# Tuning a minibinder against an actinomycete CYTH domain protein

The starting design was an 86-residue minibinder set against a CYTH domain-containing protein from Actinomycetes. Its first strand lay beside a target strand, its first helix covered a hydrophobic patch on a target helix, and its third and fourth helices rested across the target's sheet. All structures and rankings here came from prediction, and no affinity was measured.

Target sequence: MMEIERKFLVVDDSWRSAVVSRRQIVQAYLAIGERSQVRVRSTGDQAWITVKGQAAGVSREEFETEVPVDFVDGVRAAGLCDGEPVEKERHVVAVEGHQFEVDVFHGANEGLILAELELDAPDAEFPRPGWLGTEVTDDKRYRNAYLAKSPYDTW

Starting design: MRARLRQINLSGEEAERLLSLLRRALKSDDPREREEAQREIARRAREDPSTPAWPIVDAVLGVRLGSEELIEAGKRAFREIARRQQ

Modelled complex:
């Protein structure tokens, strides 16, 4: 099954009335390369390391293992972050049978809010609530690994 | 294509050893200590892929230093661990 993700800017805060859940996310990178990366992600009650390798044709290998929940703190304390940690609160927002993930960024990316939507197909129809702004799916600056190296507060 | 391995959980002790080795290899002020740690990682990548921390160390160092050999060693070790879990 193919997972397709679309990203949008958010133009106002009216989405807050439709939030059905939220959680903290902290992402720290142990290594960011042009074609490969090693990332640690924490949701507060679980944490994982993900290794993303180079693409092999149309595929990219990803390897993931669970780590202690405080591992991100260990990475930060050891000075091992490649770039700045990306800190955000993820809100699940229900809109007409779809679920948008609206991420409110904190720390070095304070002020940034992004909406993400997973679709079953590239041309799938989806609702466009009034708070949904410009699509930035192909703008690399909004990717987490890019934000780690070039935080929003430096734009 | 994306493949996820439901994998070995790192123990707290393994996580501490991983961070310590990476700190020595990447952040020590002593270039001899950095080189020694990097050689230890490369030696282990060839000889003992069996612990869950080791492929992570290989991948981090490989990406940081631009070493395709270490990146490939880490990927081989992850595949071996996944194979044993089946």
């Amino acid at each position: 099954m193919m997972e397709i993700e679309r990203k949008f800017l958010v133009v106002d805060d009216s989405w807050r009335s439709a939030v059905v859940s939220r959680r903290q996310i902290v992402q720290a990178y142990l290594a960011i390369g042009e074609r490969s990366q090693v990332r640690v992600r924490s949701t507060g009650d679980q944490a994982w390391i993900t290794v993303k390798g180079q693409a092999a044709g149309v595929s990219r290998e990803e390897f993931e293992t669970e780590v202690p929940v405080d591992f991100v703190d260990g990475v930060r304390a050891a000075g091992l972050c490649d770039g700045e940690p990306v800190e955000k609160e993820r809100h699940v927002v229900a809109v007409e049978g779809h679920q948008f993930e609206v991420d409110v960024f904190h720390g070095a990316n304070e002020g940034l809010i992004l909406a993400e939507l997973e679709l079953d197909a590239p041309d799938a129809e989806f609702p466009r609530p009034g708070w949904l702004g410009t699509e930035v799916t192909d703008d690399k600056r909004y990717r987490n690994a890019y934000l780690a190296k070039s935080p929003y507060d430096t734009w | 294509m994306r493949a996820r391995l439901r994998q070995i959980n790192l123990s707290g002790e393994e996580a501490e050893r991983l961070l310590s080795l990476l700190r020595r290899a990447l952040k020590s002020d002593d270039p001899r200590e950095r080189e020694e740690a990097q050689r230890e990682i490369a030696r282990r990548a060839r000889e003992d892929p069996s612990t869950p921390a080791w492929p992570i160390v290989d991948a981090v160092l490989g990406v940081r230093l631009g070493s395709e050999e270490l990146i490939e060693a880490g990927k081989r070790a992850f595949r071996e661990i996944a194979r044993r879990q089946q």

Residues belong to the binder unless marked as the target's. A15, L18, L19 and L22 covered the patch around target F71 and L80, while I56, A59 and V60 met target I49, V51, L30 and V38. R2, R4, K75 and R79 formed salt bridges with target glutamates. R64 paired with target D82 and hydrogen-bonded to the backbone of target L30 and L80.

Each mutant was made from, and compared with, the working design, meaning the best-ranked sequence up to that point.

## 1. M1Q

M1Q left the ranking about the same. The methionine had only grazed target S59 and R60, whereas the glutamine formed a backbone hydrogen bond with target R60. A bond at the chain's end, where strands often fray, may be worth little. The starting sequence remained the working design.

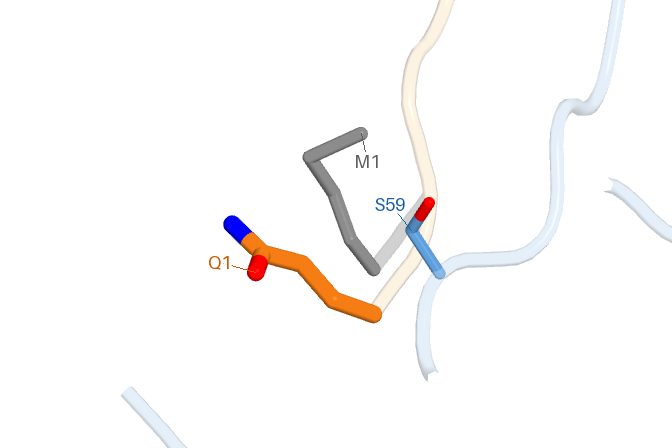
M1Q beside target S59, with the old side chain gray, the new one orange and target residues blue. In every panel, a dashed line is a polar contact in that particular model; the description keeps to bonds found in a majority of the models.

## 2. M1Y/R64Y

With M1Y/R64Y, the modelled interaction got weaker, and the pair was dropped. Position 1 stayed peripheral. Y64 merely brushed target L30 and A31, giving up the arginine's hydrogen bonds to the target backbone and its salt bridge with target D82. That loss seemed the likelier cause, although the changes were not separated.

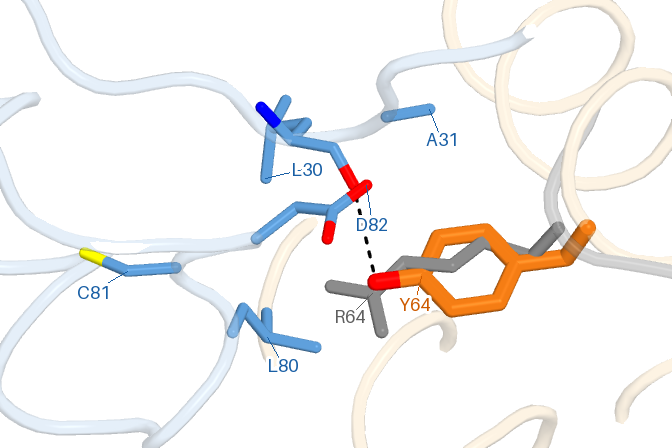
R64Y among target L30, A31, L80, C81 and D82.

## 3. R2A/I8A

R2A/I8A was predicted to be harmless, but brought no gain and was not kept. A2 lost the salt bridge with target E62, while A8 preserved a backbone hydrogen bond to target T65, which needed no particular side chain. Water competes strongly for charged groups, which may explain why the bridge seemed dispensable.

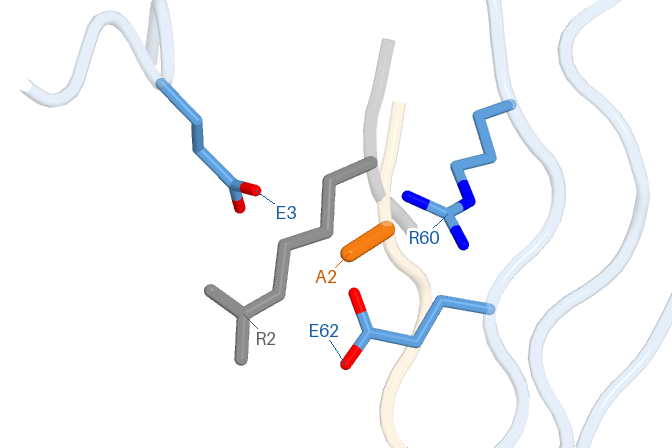
R2A near target E3, R60 and E62.

## 4. A3I/I56L/K75F

Computed binding went up with A3I/I56L/K75F, which became the working design. Where A3 had made only light contact, I3 packed against target F63 and formed backbone hydrogen bonds with target E62 and E64. M1 also bonded to the backbone of target E62. Isoleucine favors strand geometry, so it plausibly helped the two strands pair.

L56 still met target I49. F75 exchanged the salt bridge with target E61 for broad packing from target V51 to G53 and against target E61 and F63. Elsewhere, R64 lost its salt bridge and R79 left target F63. No single change could be given the credit.

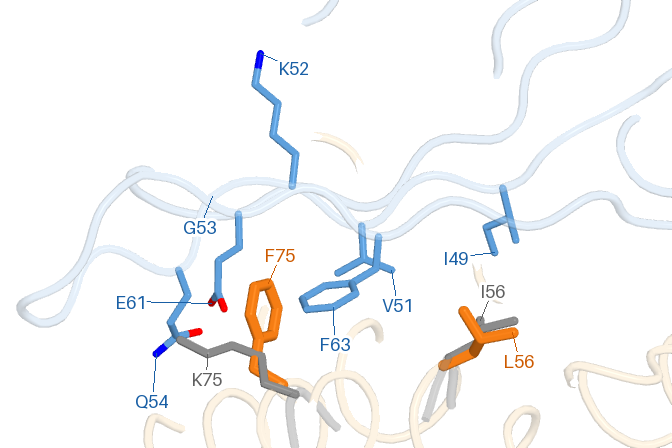
K75F and I56L with target I49, V51, K52, G53, E61 and F63.

## 5. F78Y/R79P

The F78Y/R79P mutant ranked worse and was set aside. Y78 retained the contacts with target V51 and F63. P79 touched target F63 but could not pair with target E61, although R64 regained its own salt bridge. Proline may have strained the fourth helix, or the tyrosine hydroxyl may have been poorly accommodated.

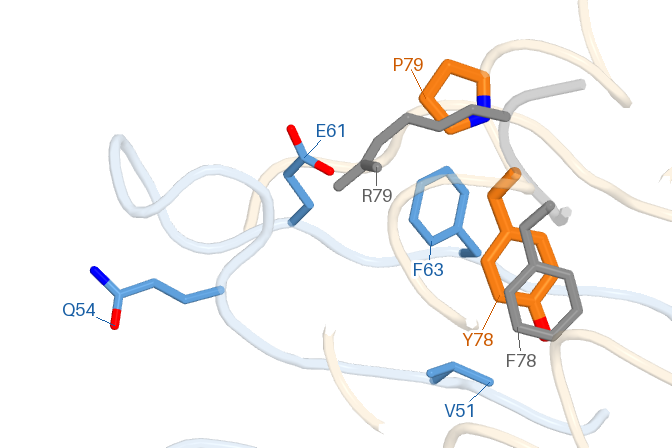
F78Y and R79P near target V51, Q54, E61 and F63.

## 6. V60A

V60A strengthened the modelled interaction and was carried forward. Alanine still reached target L30 and V38. Around it, L22 gained contact with target L30, P52 with target T65 and L56 with target V51, while V63, F75 and F78 each shed some packing. The smaller side chain probably let the helices settle more comfortably against the sheet.

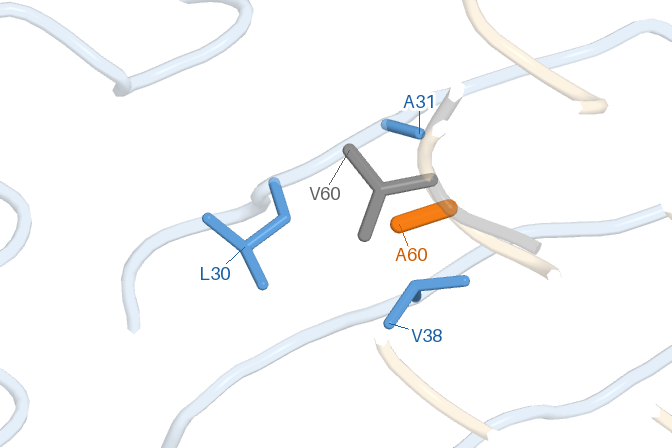
V60A facing target L30, A31 and V38.

## 7. I8V/R64M

I8V/R64M was far inferior by the score and was discarded. V8 lost the contact with target E66. M64 lay against target L30 and A31, but its side chain had no donor to replace the arginine's hydrogen bonds. L22 and A60 also parted from target L30, and L19 from target L80, suggesting that the arginine had helped hold this region together. The valine's share of the loss was unknown.

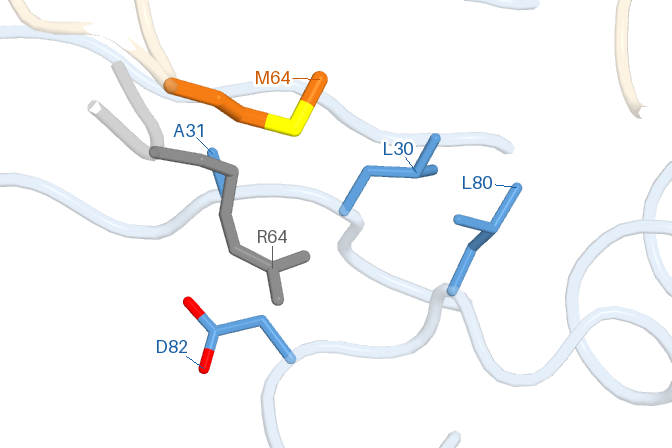
R64M with target L30, A31, L80 and D82.

## 8. L26M

After L26M, computed binding went down sharply, so leucine stayed. Both side chains only skimmed target L80. The losses appeared elsewhere: E68 no longer hydrogen-bonded to the backbone of target A56, and E72 and F75 left target A55. Altered packing within the binder was one possibility, but the local contacts did not explain so large a drop.

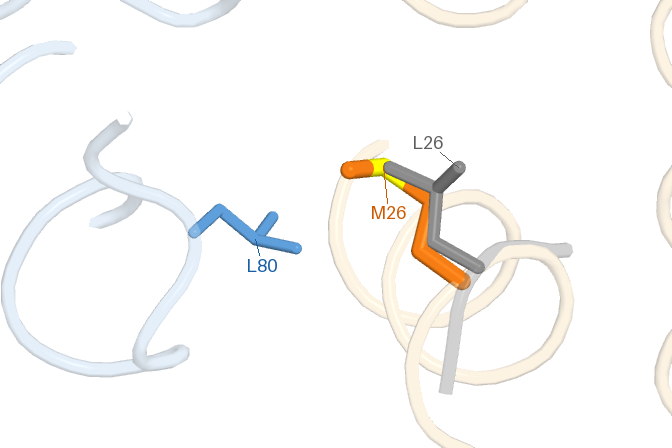
L26M beside target L80.

## 9. F75Y

F75Y ranked far worse and was not adopted. The phenylalanine had lain against target V51, G53, A55 and F63, but the mutant could not be placed reliably on the target. Burying a hydroxyl without a partner may have been costly, though there were no dependable new contacts to check that idea against.

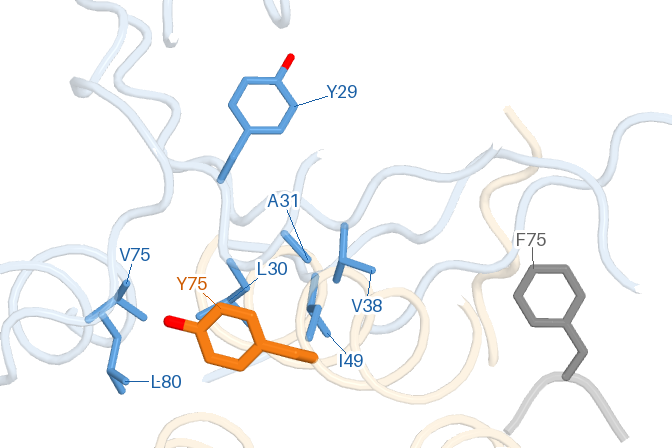
F75Y laid onto the earlier design's pose, with target Y29, L30, A31, V38, I49, V75 and L80.

## 10. L5R/L18M/R64N

Together, L5R/L18M/R64N were predicted to be harmful, and none was retained. R5 kept its backbone bonds to target E64 and T65, and M18 still met target F71. The short N64 hydrogen-bonded to the backbone of target L30 but no longer reached target L80, A31 or D82, and nearby packing shifted. Polarity without length seemed insufficient here, although the other changes may have contributed.

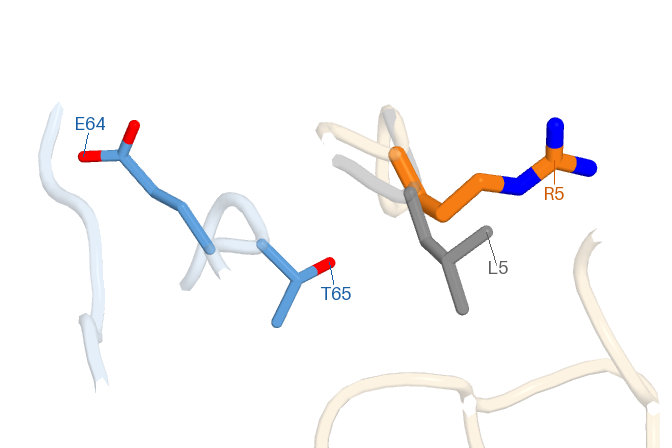
L5R alongside target E64 and T65.

## 11. D58L/F75K

D58L/F75K was superior by the score and became the working design. The restored K75 paired with target E61 and packed against target F63. F78 gained contact with target E64, while contacts with target A55 and A56 fell away.

Position 58 made no lasting contact with the target as either residue. Leucine favors helices more than aspartate does, so it may have steadied the third helix. Because both K75F and its reversal appeared in improved mutants, each alongside other changes, neither residue was shown to be preferable at position 75.

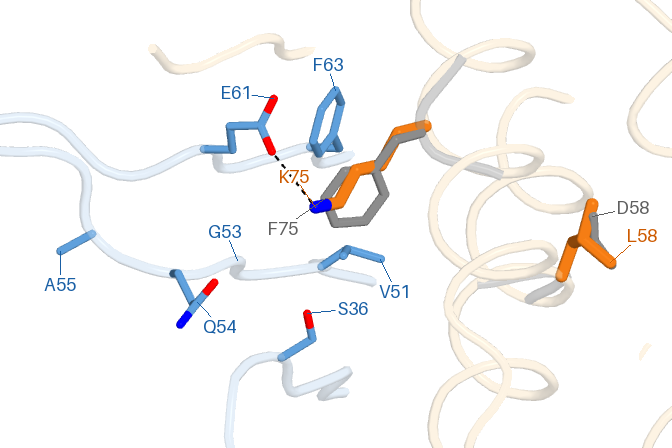
F75K and D58L with target S36, V51, G53, A55, E61 and F63.

## 12. I3W/R79V

Computed binding held about level with I3W/R79V, and the working design stood. W3 preserved the strand pairing and the contact with target F63. V79 also packed there but lost the salt bridge with target E61. This tolerance hinted that the lost bridge alone had not caused the decline with F78Y/R79P.

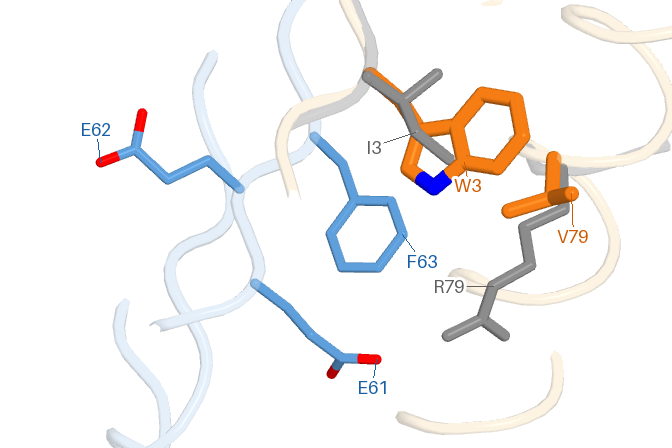
I3W and R79V around target E61, E62 and F63.

## 13. R2I/Q7E/A15T

R2I/Q7E/A15T made little difference to the ranking and was not carried forward. I2 gave up the salt bridge with target E62, but R4 took it over, perhaps compensating. E7 drew back from target E66, as like charges might, and T15 kept target F71 while losing target P68.

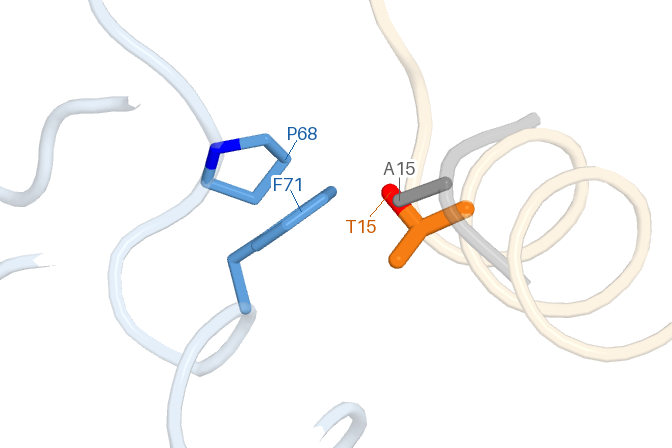
A15T next to target P68 and F71.

## 14. R64I

R64I weakened the modelled interaction, so arginine remained. Isoleucine held on to target A31 but lost the contact with target D82 and the hydrogen bonds to the backbone of target L30 and L80. This mutant isolated position 64, supporting the inference that the site favored a long side chain able to donate hydrogen bonds.

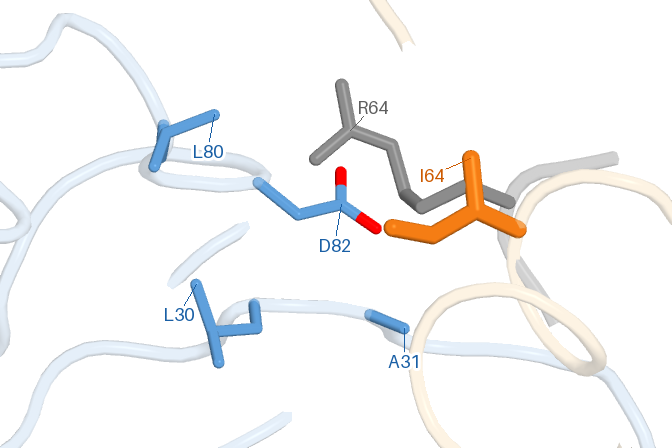
R64I among target L30, A31, L80 and D82.

## 15. R23F/A59V/I71Q

The R23F/A59V/I71Q mutant roughly tied with the working design and did not replace it. F23 still met target L80 but lost the hydrogen bond and packing at target A78. V59 added target V38 to its contact with target V51, and Q71 hydrogen-bonded to target S36. K75 also turned to target S36, leaving target E61. Gains and losses may have cancelled.

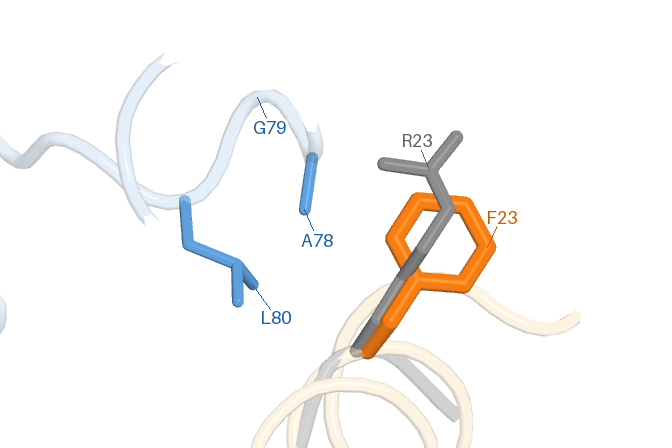
R23F near target A78, G79 and L80.

## 16. R6H

R6H was predicted to be neutral and was left out. The arginine had only grazed target T65 and E66, and histidine made similarly faint contact with the latter. This loop side chain appeared to contribute little.

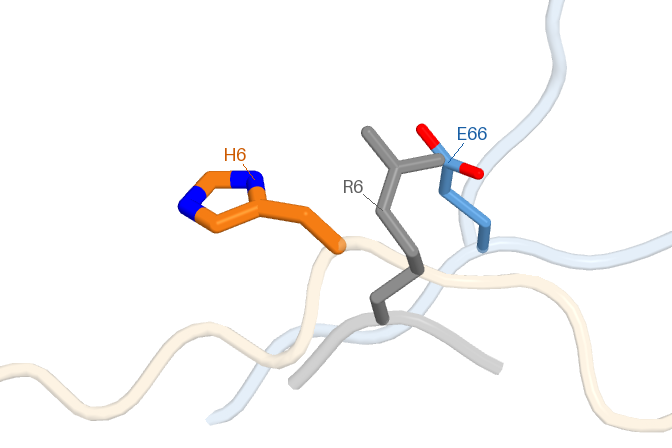
R6H beside target E66.

## 17. V57L

With V57L, the modelled interaction was essentially unchanged, and valine was kept. Leucine brushed target L30 as well as target I49 without packing firmly on either, while L18 lost contact with target F71. The extra carbon apparently found no useful space to fill.

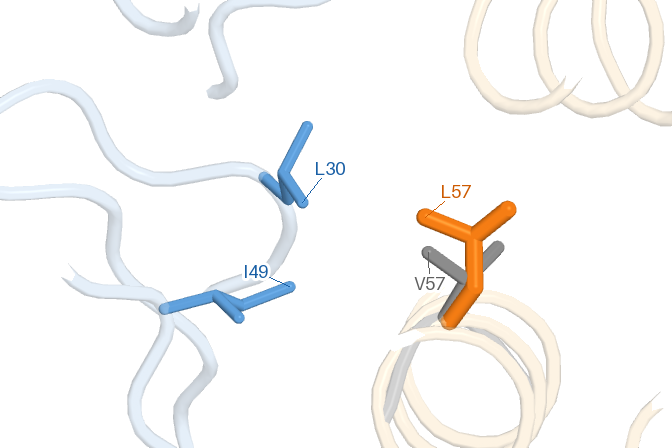
V57L near target L30 and I49.

## The final design and what the target favors

The best design overall came from mutant 11. It carried A3I/I56L/D58L/V60A relative to the start, ranked far better than that sequence, and had a confidently predicted interface.

Final design: MRIRLRQINLSGEEAERLLSLLRRALKSDDPREREEAQREIARRAREDPSTPAWPLVLAALGVRLGSEELIEAGKRAFREIARRQQ

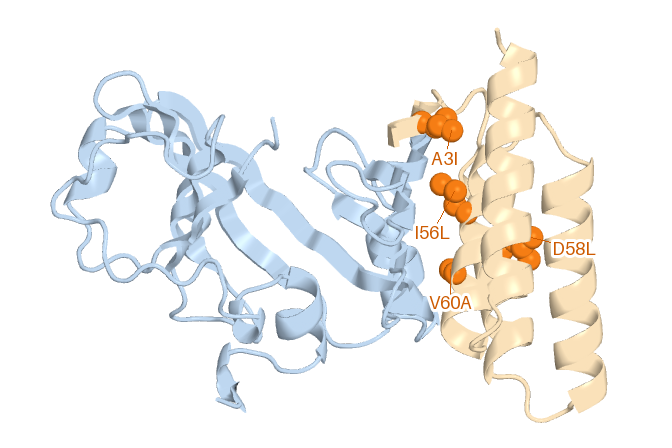
The final complex, with the target pale blue, the binder pale orange and side chains that differ from the start as orange spheres.

The predictions favored a first strand paired through its backbone with target R60 to E64, with a sizeable hydrophobic residue at position 3 against target F63. Nonpolar side chains at positions 15, 18, 19 and 22 covered the patch around target F71 and L80. Those at 56, 59, 60, 63 and 78 lay along the sheet, with alanine preferred to valine at 60. Position 64 favored arginine, which could reach the backbone of both target L30 and L80. Basic residues complemented the target's glutamates, although individual salt bridges appeared expendable.

The predictions argued against replacing R64, against methionine at 26 and against tyrosine at 75. They also disfavored F78Y/R79P, with proline in the helix as the likelier, but unproven, cause.